# Substitutions in a minibinder against secondary thiamine-phosphate synthase enzyme

The target is the secondary thiamine-phosphate synthase enzyme.

Target sequence: MRQATGELVVATRRQGLHEITRDVADWLDAQGIATGVLTLFCRHTSASLTVNENAAPAVRRDLERWIARVAPESRDYEHDDEGPDDMPAHLRTAMTDVSLSIPIVAGAMALGTWQGVYLFEHRTAPHRRRVVMHVMGE

Starting binder sequence: QSEEEEEEDRNNDYTLLRIVRDARARNPALLGANPDNEAGMRAIIYFMAQIGPDGEPISAADPYAQETYARLLGAWRRLMRRRRQQ

Backbone model:
């Protein structure tokens, strides 16, 4: 049984889904784990993770529009002193994943055909987002 | 923007690698399809595009399959162009 940790820094430029599948896969490949579990953890309260479709571009756009409708910018939030996108970003993060657990099979993430791994940026300005990666297995 | 294009290309290249492996695992007749050859890669993409978002079979005429086919073939052609320039 072996373990490894790493950190991916994702430079985001706008709100939305930023696919990190290849970056995660490259790190994982370097660890040489054939069977195990990969854990991803987003170290932020205004960005999150998701595994979702990476085939049809319309799916990404629809998800981004949907979450903005559900957790919109509003003057009604009690927390309002860090800009109009701050409280919505916290809400959107609460509705999505802070961590992902992905099995490793035959040396690769056990993703379905059209699954990609995404960092979901909820703030409007550019950010550097830290995702911790931990792998355990053989 | 060049940086965004590079990130998209890296993820698309990885998706192309995955669909080659998935296609061969699902359909042994595709073991002979050469993914460095357009005819071979078209066969692989055509097969994989008929796998719907939930993993169920869909028609090649389905708009989802058509969009997937066009996007992946475009990504493959961009990959081949980059390899010729290296």
């Amino acid at each position: 049984m072996r373990q490894a940790t790493g950190e991916l820094v994702v430079a985001t430029r706008r709100q939305g889904l930023h696919e990190i599948t290849r970056d995660v896969a490259d790190w994982l490949d370097a660890q040489g784990i054939a069977t195990g579990v990969l854990t991803l953890f987003c170290r932020h309260t205004s960005a999150s993770l998701t595994v979702n479709e990476n085939a049809a571009p319309a799916v990404r756009r629809d998800l981004e529009r949907w979450i903005a409708r559900v957790a919109p910018e509003s003057r009604d939030y009690e927390h309002d002193d860090e800009g109009p996108d701050d409280m919505p970003a916290h809400l959107r993060t609460a509705m999505t994943d802070v961590s992902l657990s992905i099995p490793i099979v035959a040396g690769a993430m056990a993703l379905g055909t059209w699954q990609g791994v995404y960092l979901f940026e909820h703030r409007t300005a550019p950010h550097r987002r830290r995702v911790v990666m931990h792998v355990m297995g053989e | 923007q060049s940086e965004e294009e590079e990130e998209e290309d890296r993820n698309n290249d990885y998706t192309l690698l995955r669909i080659v492996r998935d296609a061969r695992a699902r359909n042994p007749a595709l073991l002979g399809a050469n993914p460095d050859n357009e005819a071979g890669m078209r066969a692989i993409i055509y097969f994989m595009a008929q796998i719907g978002p939930d993993g169920e079979p869909i028609s090649a005429a389905d708009p989802y399959a058509q969009e997937t086919y066009a996007r992946l073939l475009g990504a493959w052609r961009r990959l081949m162009r980059r390899r010729r320039q290296q």

All structures and effects on binding described here are computed rather than measured, and may be mistaken.

## The Trp114 loop of the target and the binder's first helix

The first mutant, M48F, leaves the modelled interface about level with the starting design, which serves as the template until a mutant surpasses it. In the binder's third helix, Met48 rests against the target's Thr113 and Trp114, as does the phenylalanine. The binder's Thr15 gains contact with Trp114 while its Asp22 loses a hydrogen bond to Thr113, changes that may offset each other.

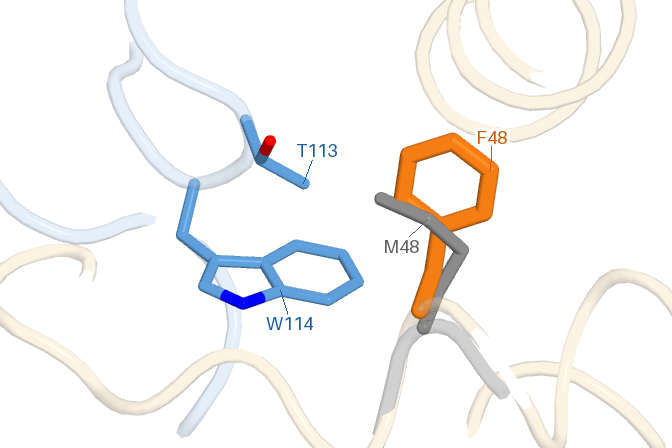
M48F beside the target's Thr113 and Trp114, with the old side chain in gray, the new one in orange and target residues in blue. Only one of the repeated predictions is pictured each time, with dashes for its possible hydrogen bonds; the text goes by what most predictions agree on, which may be fewer bonds.

T68I, in the fourth helix, brings no clear predicted change. Threonine lies against the target's Trp114, and the more hydrophobic isoleucine also reaches its Ala55 and Ala56. A wider area of contact is thus not enough to improve a design.

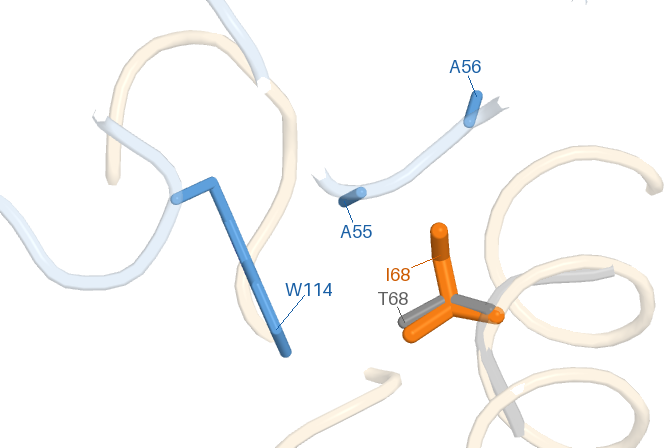
T68I with Ala55, Ala56 and Trp114 of the target.

With Y14L, in the first helix, the modelled interface holds steady. Leucine keeps the tyrosine's contacts with the target's Thr21 and Arg22 but not with Ala25, and the binder's Arg18 lets go of target Leu111 and Gly112. The binder's Arg10 gains a salt bridge to target Asp26, though like charges also approach each other nearby. An aromatic ring appears dispensable here.

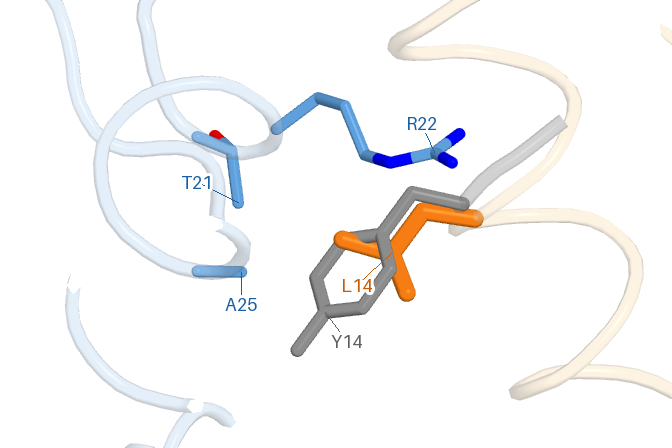
Y14L next to the target's Thr21, Arg22 and Ala25.

The substitution E4D is neutral in the prediction. Near the start of the first helix, Glu4 leans on the target's Arg13. The shorter aspartate keeps this contact and adds a salt bridge, which may be worth little because water competes for exposed charges.

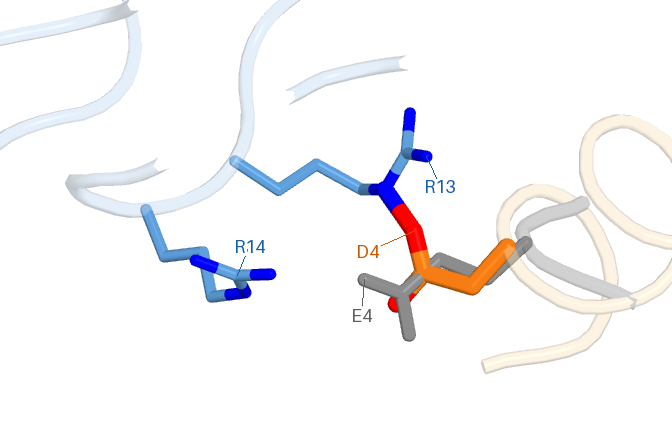
E4D with the target's Arg13 and Arg14.

T68F gives a predicted loss. Like threonine, phenylalanine touches the target's Trp114, and it adds contact with Ala55, but the backbone hydrogen bond from the binder's Ile51 to Trp114 disappears. Since isoleucine is tolerated, the likely difficulty is the bulk of the ring rather than its hydrophobicity.

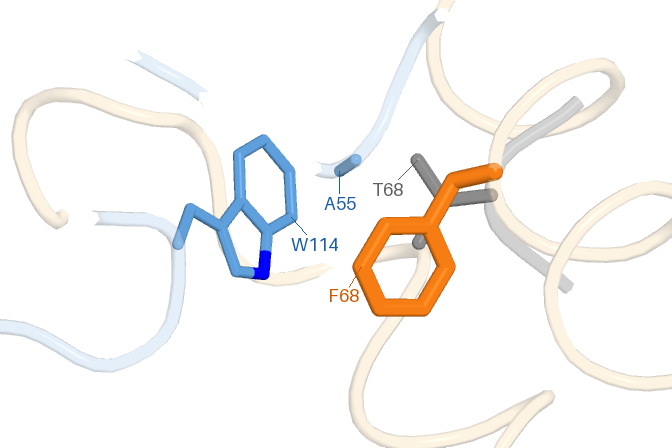
T68F beside Ala55 and Trp114 of the target.

Y64I, also in the fourth helix, yields neither a predicted gain nor a loss. Tyr64 hydrogen-bonds to the target's Glu53 and lies against both that residue and Ala56, whereas isoleucine makes no lasting contact. The binder's Pro53 now meets target Glu53, so either it compensates or the tyrosine contributes little.

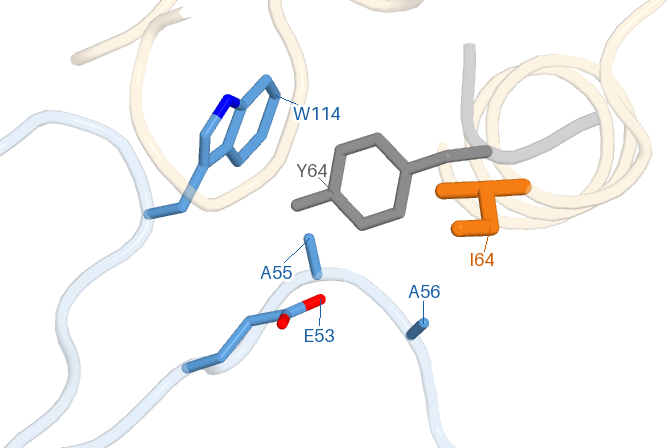
Y64I with the target's Glu53, Ala55, Ala56 and Trp114.

## The target's Glu19 strand and the surrounding contacts

The modelled interface improves with E7N. In the first helix, Glu7 forms a salt bridge with the target's Arg13; asparagine instead hydrogen-bonds to the backbone of Glu19, in a target strand. The binder's Glu4 also leaves Arg13. A short, neutral amide suits an exposed backbone group, and this directional bond may position the helix better than a pair of flexible charges. This mutant becomes the template.

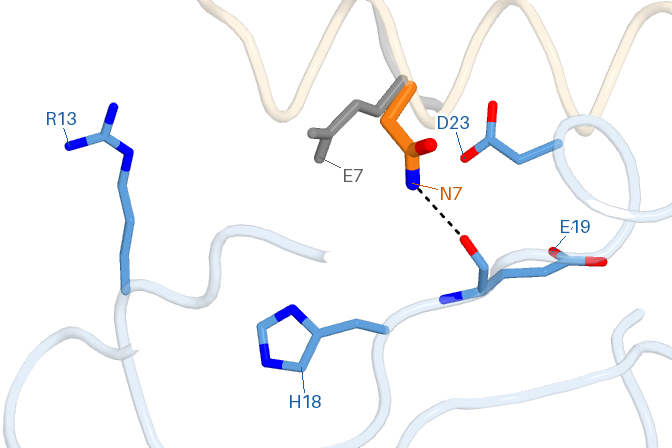
E7N among the target's Arg13, His18, Glu19 and Asp23.

Together, R21Y and P53F produce a predicted loss. Position 21, in the binder's first helix, has no stable contact with either side chain. The loop residue Pro53 only grazes the target's Glu53 and Trp114, while phenylalanine presses on both. The binder shifts, gaining salt bridges to the target's Arg14 and Arg65 but losing one to Arg13, along with the bond between its own Asn7 and the strand. The larger ring may displace the binder, although the substitutions are not tested separately.

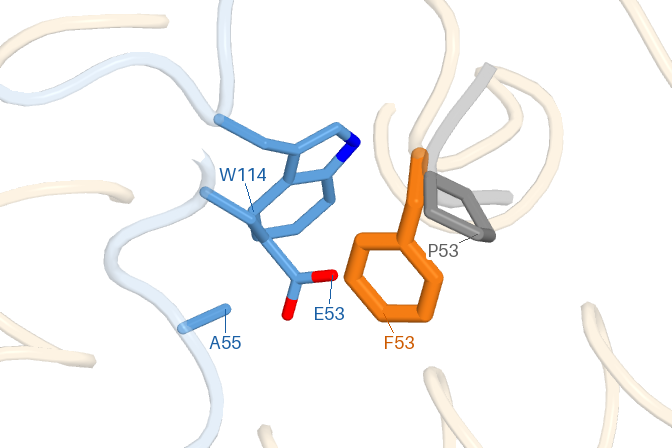
P53F beside the target's Glu53, Ala55 and Trp114.

When E3N is paired with Y14W, the modelled interface deteriorates. The binder's Glu3 has a salt bridge to target Arg13, for which asparagine offers no replacement. Tryptophan covers the same target residues as tyrosine, yet the binder's Thr15, Arg18 and Met48 lose contacts with target Asn54, Leu111 and Thr113, respectively. The missing charge, the larger ring or both could be responsible.

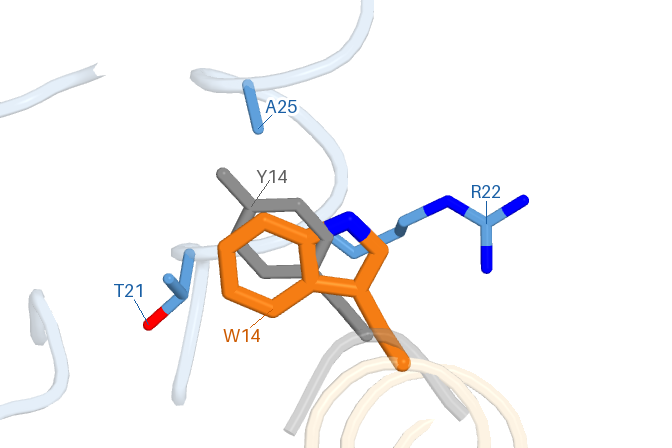
Y14W with Thr21, Arg22 and Ala25 of the target.

The mutant carrying N7P and N11K shows a large predicted loss. In the template, both asparagines hydrogen-bond to the target's backbone, Asn7 at Glu19 and Asn11 at Glu19, Thr21 and Arg22. The mutant cannot be placed reliably on the target, so its contacts are unknown. Proline tends to disrupt helices and lysine cannot reproduce an amide's bonding pattern, which makes either a plausible cause.

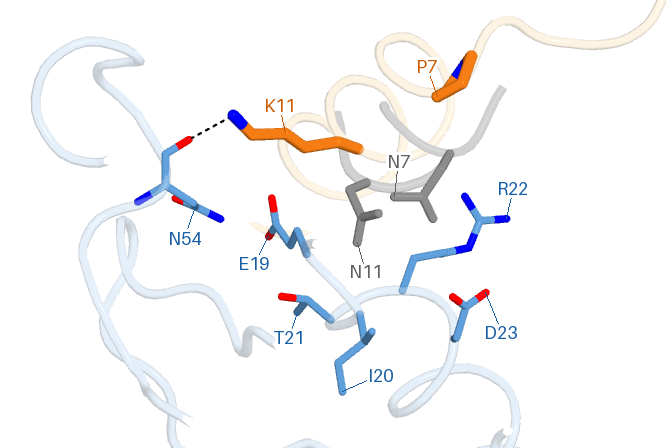
N7P and N11K with the target's Glu19 to Asp23 and Asn54.

R71D, in the fourth helix, leaves the prediction essentially unchanged. Arg71 hydrogen-bonds to the backbone of the target's Asn54 and Ala55 and rests on Ala55 and Pro57, whereas aspartate scarcely reaches the latter pair. The binder's Met48 also parts from target Thr113. The contacts do not explain why this is tolerated.

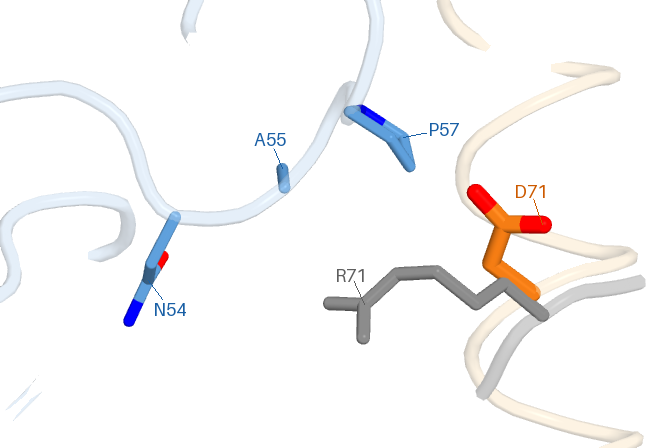
R71D near the target's Asn54, Ala55 and Pro57.

Combining N11Q with L72M brings a predicted gain. Glutamine preserves the asparagine's bonds to the target backbone and, being one carbon longer, adds packing against the target's Ile20 and Arg22 and a hydrogen bond to its Asp23. In the fourth helix, Met72 sits against target Trp114 as leucine does, and the binder's Thr15 now joins it. The richer contacts suggest a role for Gln11, but the credit cannot be divided. Both substitutions join E7N in the template.

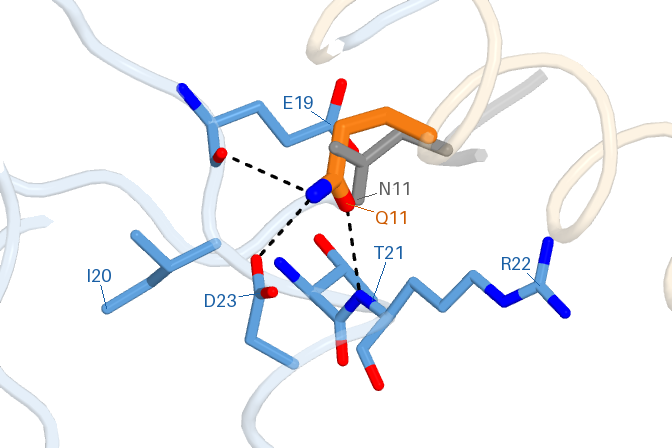
N11Q alongside the target's Glu19, Ile20, Thr21, Arg22 and Asp23.

## The target surface from Glu53 to Arg60

With Y64R the modelled interface improves. The tyrosine's contacts with the target's Glu53 and Ala56 vanish, and arginine finds no steady partner. Elsewhere the binder's Asp13 gains a salt bridge to target Arg22, and its Arg71 loses the bond to target Asn54. Local contacts do not account for the result. Because isoleucine at this position is neutral on an earlier template, the positive charge may matter, perhaps through longer-range attraction to Glu53. Y64R is carried forward in the template.

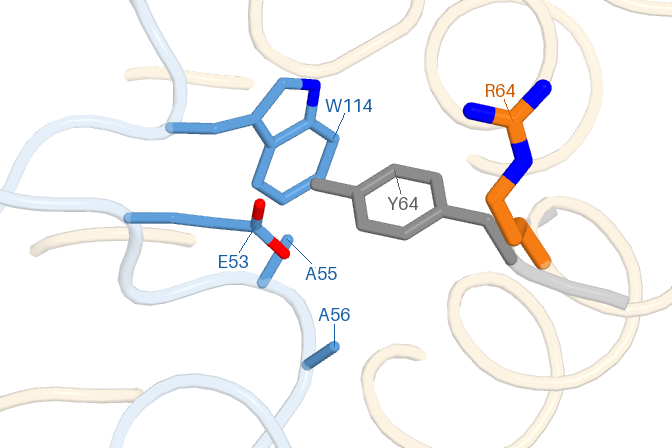
Y64R with Glu53, Ala55, Ala56 and Trp114 of the target.

E8W and R10D, both in the first helix, together give a predicted loss. Glu8 only brushes the target's Arg60, whereas tryptophan settles against Pro57 and Arg60. Aspartate at position 10 retains a backbone hydrogen bond to target Arg22 but forfeits the salt bridge to target Asp23, and the binder's Asp13 loses its bridge too. Placing an acid near Asp23 may outweigh the new packing, though neither substitution is isolated.

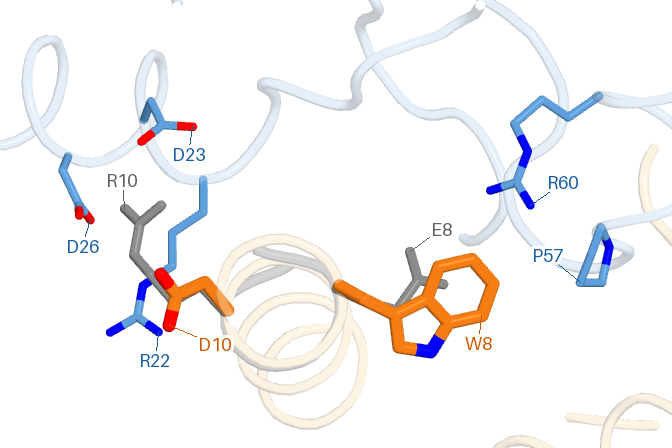
E8W and R10D with the target's Arg22, Asp23, Asp26, Pro57 and Arg60.

## The target's Thr113 loop and Arg22 helix

The modelled interface deteriorates sharply in the mutant combining D22T and M48N. In the template, the binder's Asp22 hydrogen-bonds to target Thr113 and Met48 packs against the same residue; both replacements make only glancing contact. The binder's Arg71 recovers contacts with target Asn54 and Ala55, evidently without compensating. Releasing Thr113 from both partners at once is a likely cause.

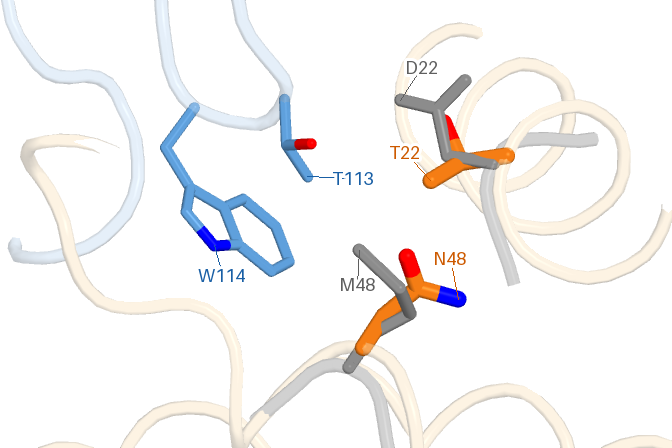
D22T and M48N around the target's Thr113 and Trp114.

T68V makes no appreciable predicted difference. Valine has nearly the shape of threonine and touches the target's Trp114 as well, so the hydroxyl seems unnecessary. The binder's Arg71 regains its bond to target Asn54, while its Asp13 loses the bridge to target Arg22.

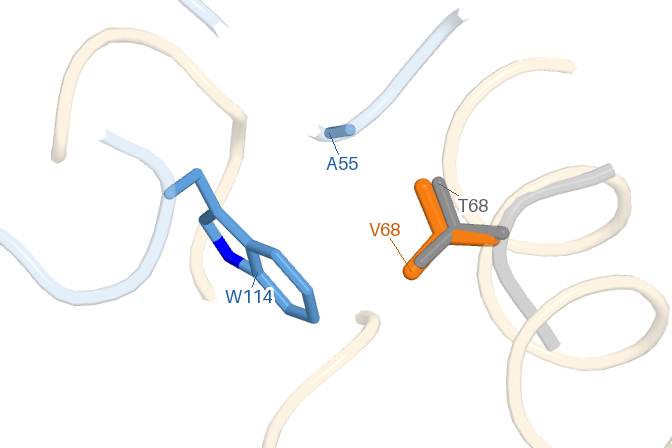
T68V beside the target's Ala55 and Trp114.

Q11K causes a large predicted loss. Of the glutamine's network, which spans the target's Glu19 to Asp23, lysine keeps only packing against Glu19. The binder's Asn7 loses its bond to the strand, and its Glu4 and Asp13 lose their salt bridges. An amide both donates and accepts hydrogen bonds, while the lysine side chain only donates. This single substitution suggests that position 11 anchors much of the first helix.

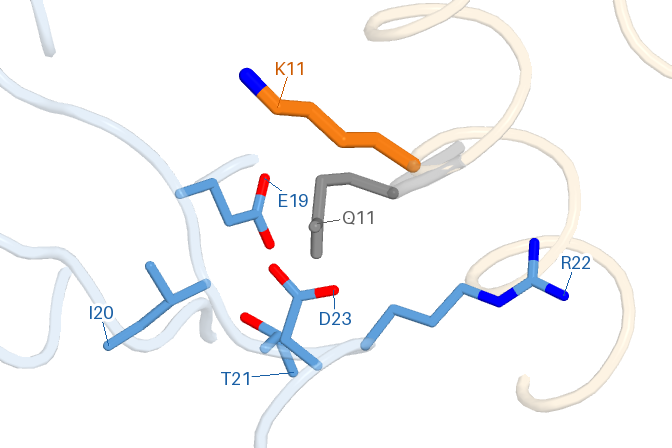
Q11K with the target segment from Glu19 to Asp23.

Under Y14E, the modelled interface deteriorates markedly. Tyrosine lies across the target's Thr21, Arg22 and Ala25, but glutamate holds no persistent contact, and the binder's Arg10, Gln11 and Asp13 each lose an interaction with Arg22. Given the earlier tolerance of leucine, the position probably needs nonpolar surface. Repulsion from the target's Asp23 and Asp26 may also contribute.

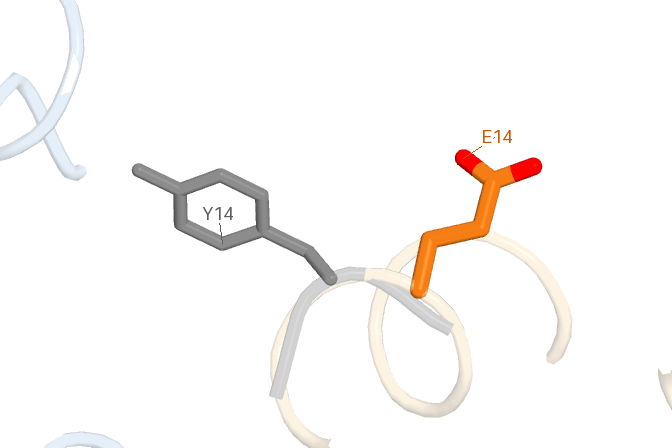
Y14E, with the old binder superimposed on the new pose.

## The complete interface

The best design overall carries E7N, N11Q, Y64R and L72M. It represents a large predicted gain over the start, and its interface is modelled with confidence.

Final binder sequence: QSEEEENEDRQNDYTLLRIVRDARARNPALLGANPDNEAGMRAIIYFMAQIGPDGEPISAADPRAQETYARMLGAWRRLMRRRRQQ

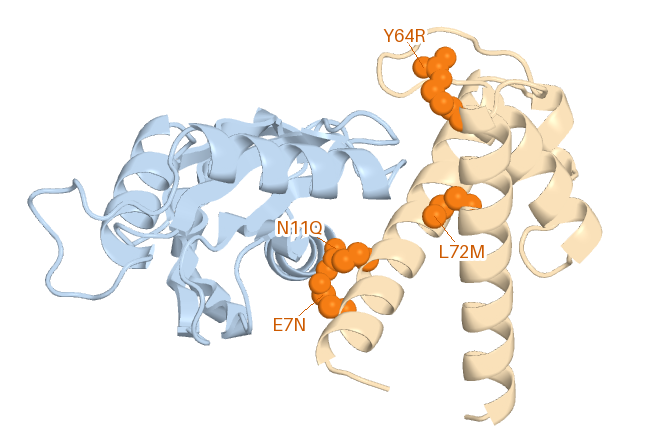
The final complex, with the target in pale blue, the binder in pale orange and side chains that differ from the start as orange spheres.

The predictions favor a binder whose first helix offers neutral amides to the target's backbone between Glu19 and Arg22, with asparagine at position 7 and glutamine at position 11, the latter assessed together with Met72. Beside them, binder position 14 needs a side chain that can pack on the target helix, such as tyrosine or leucine, and Arg10 supplies a charge complementary to target Asp23.

At the target's Thr113 and Trp114, the favored arrangement combines a hydrogen bond from the binder's Asp22 with hydrophobic side chains at positions 48 and 72 and a compact, branched one at 68, where threonine, valine and isoleucine all serve. Arginine is preferred at binder position 64 despite lacking a steady contact, while positions 4 and 71 tolerate aspartate.

The clearest choices to avoid in the binder are lysine at 11, glutamate at 14 and phenylalanine at 68. The predictions also strongly disfavor D22T with M48N and N7P with N11K. None of the mutants that introduce a new aromatic ring brings a predicted gain, so added bulk appears less useful against this target than well-placed hydrogen bonds to its backbone.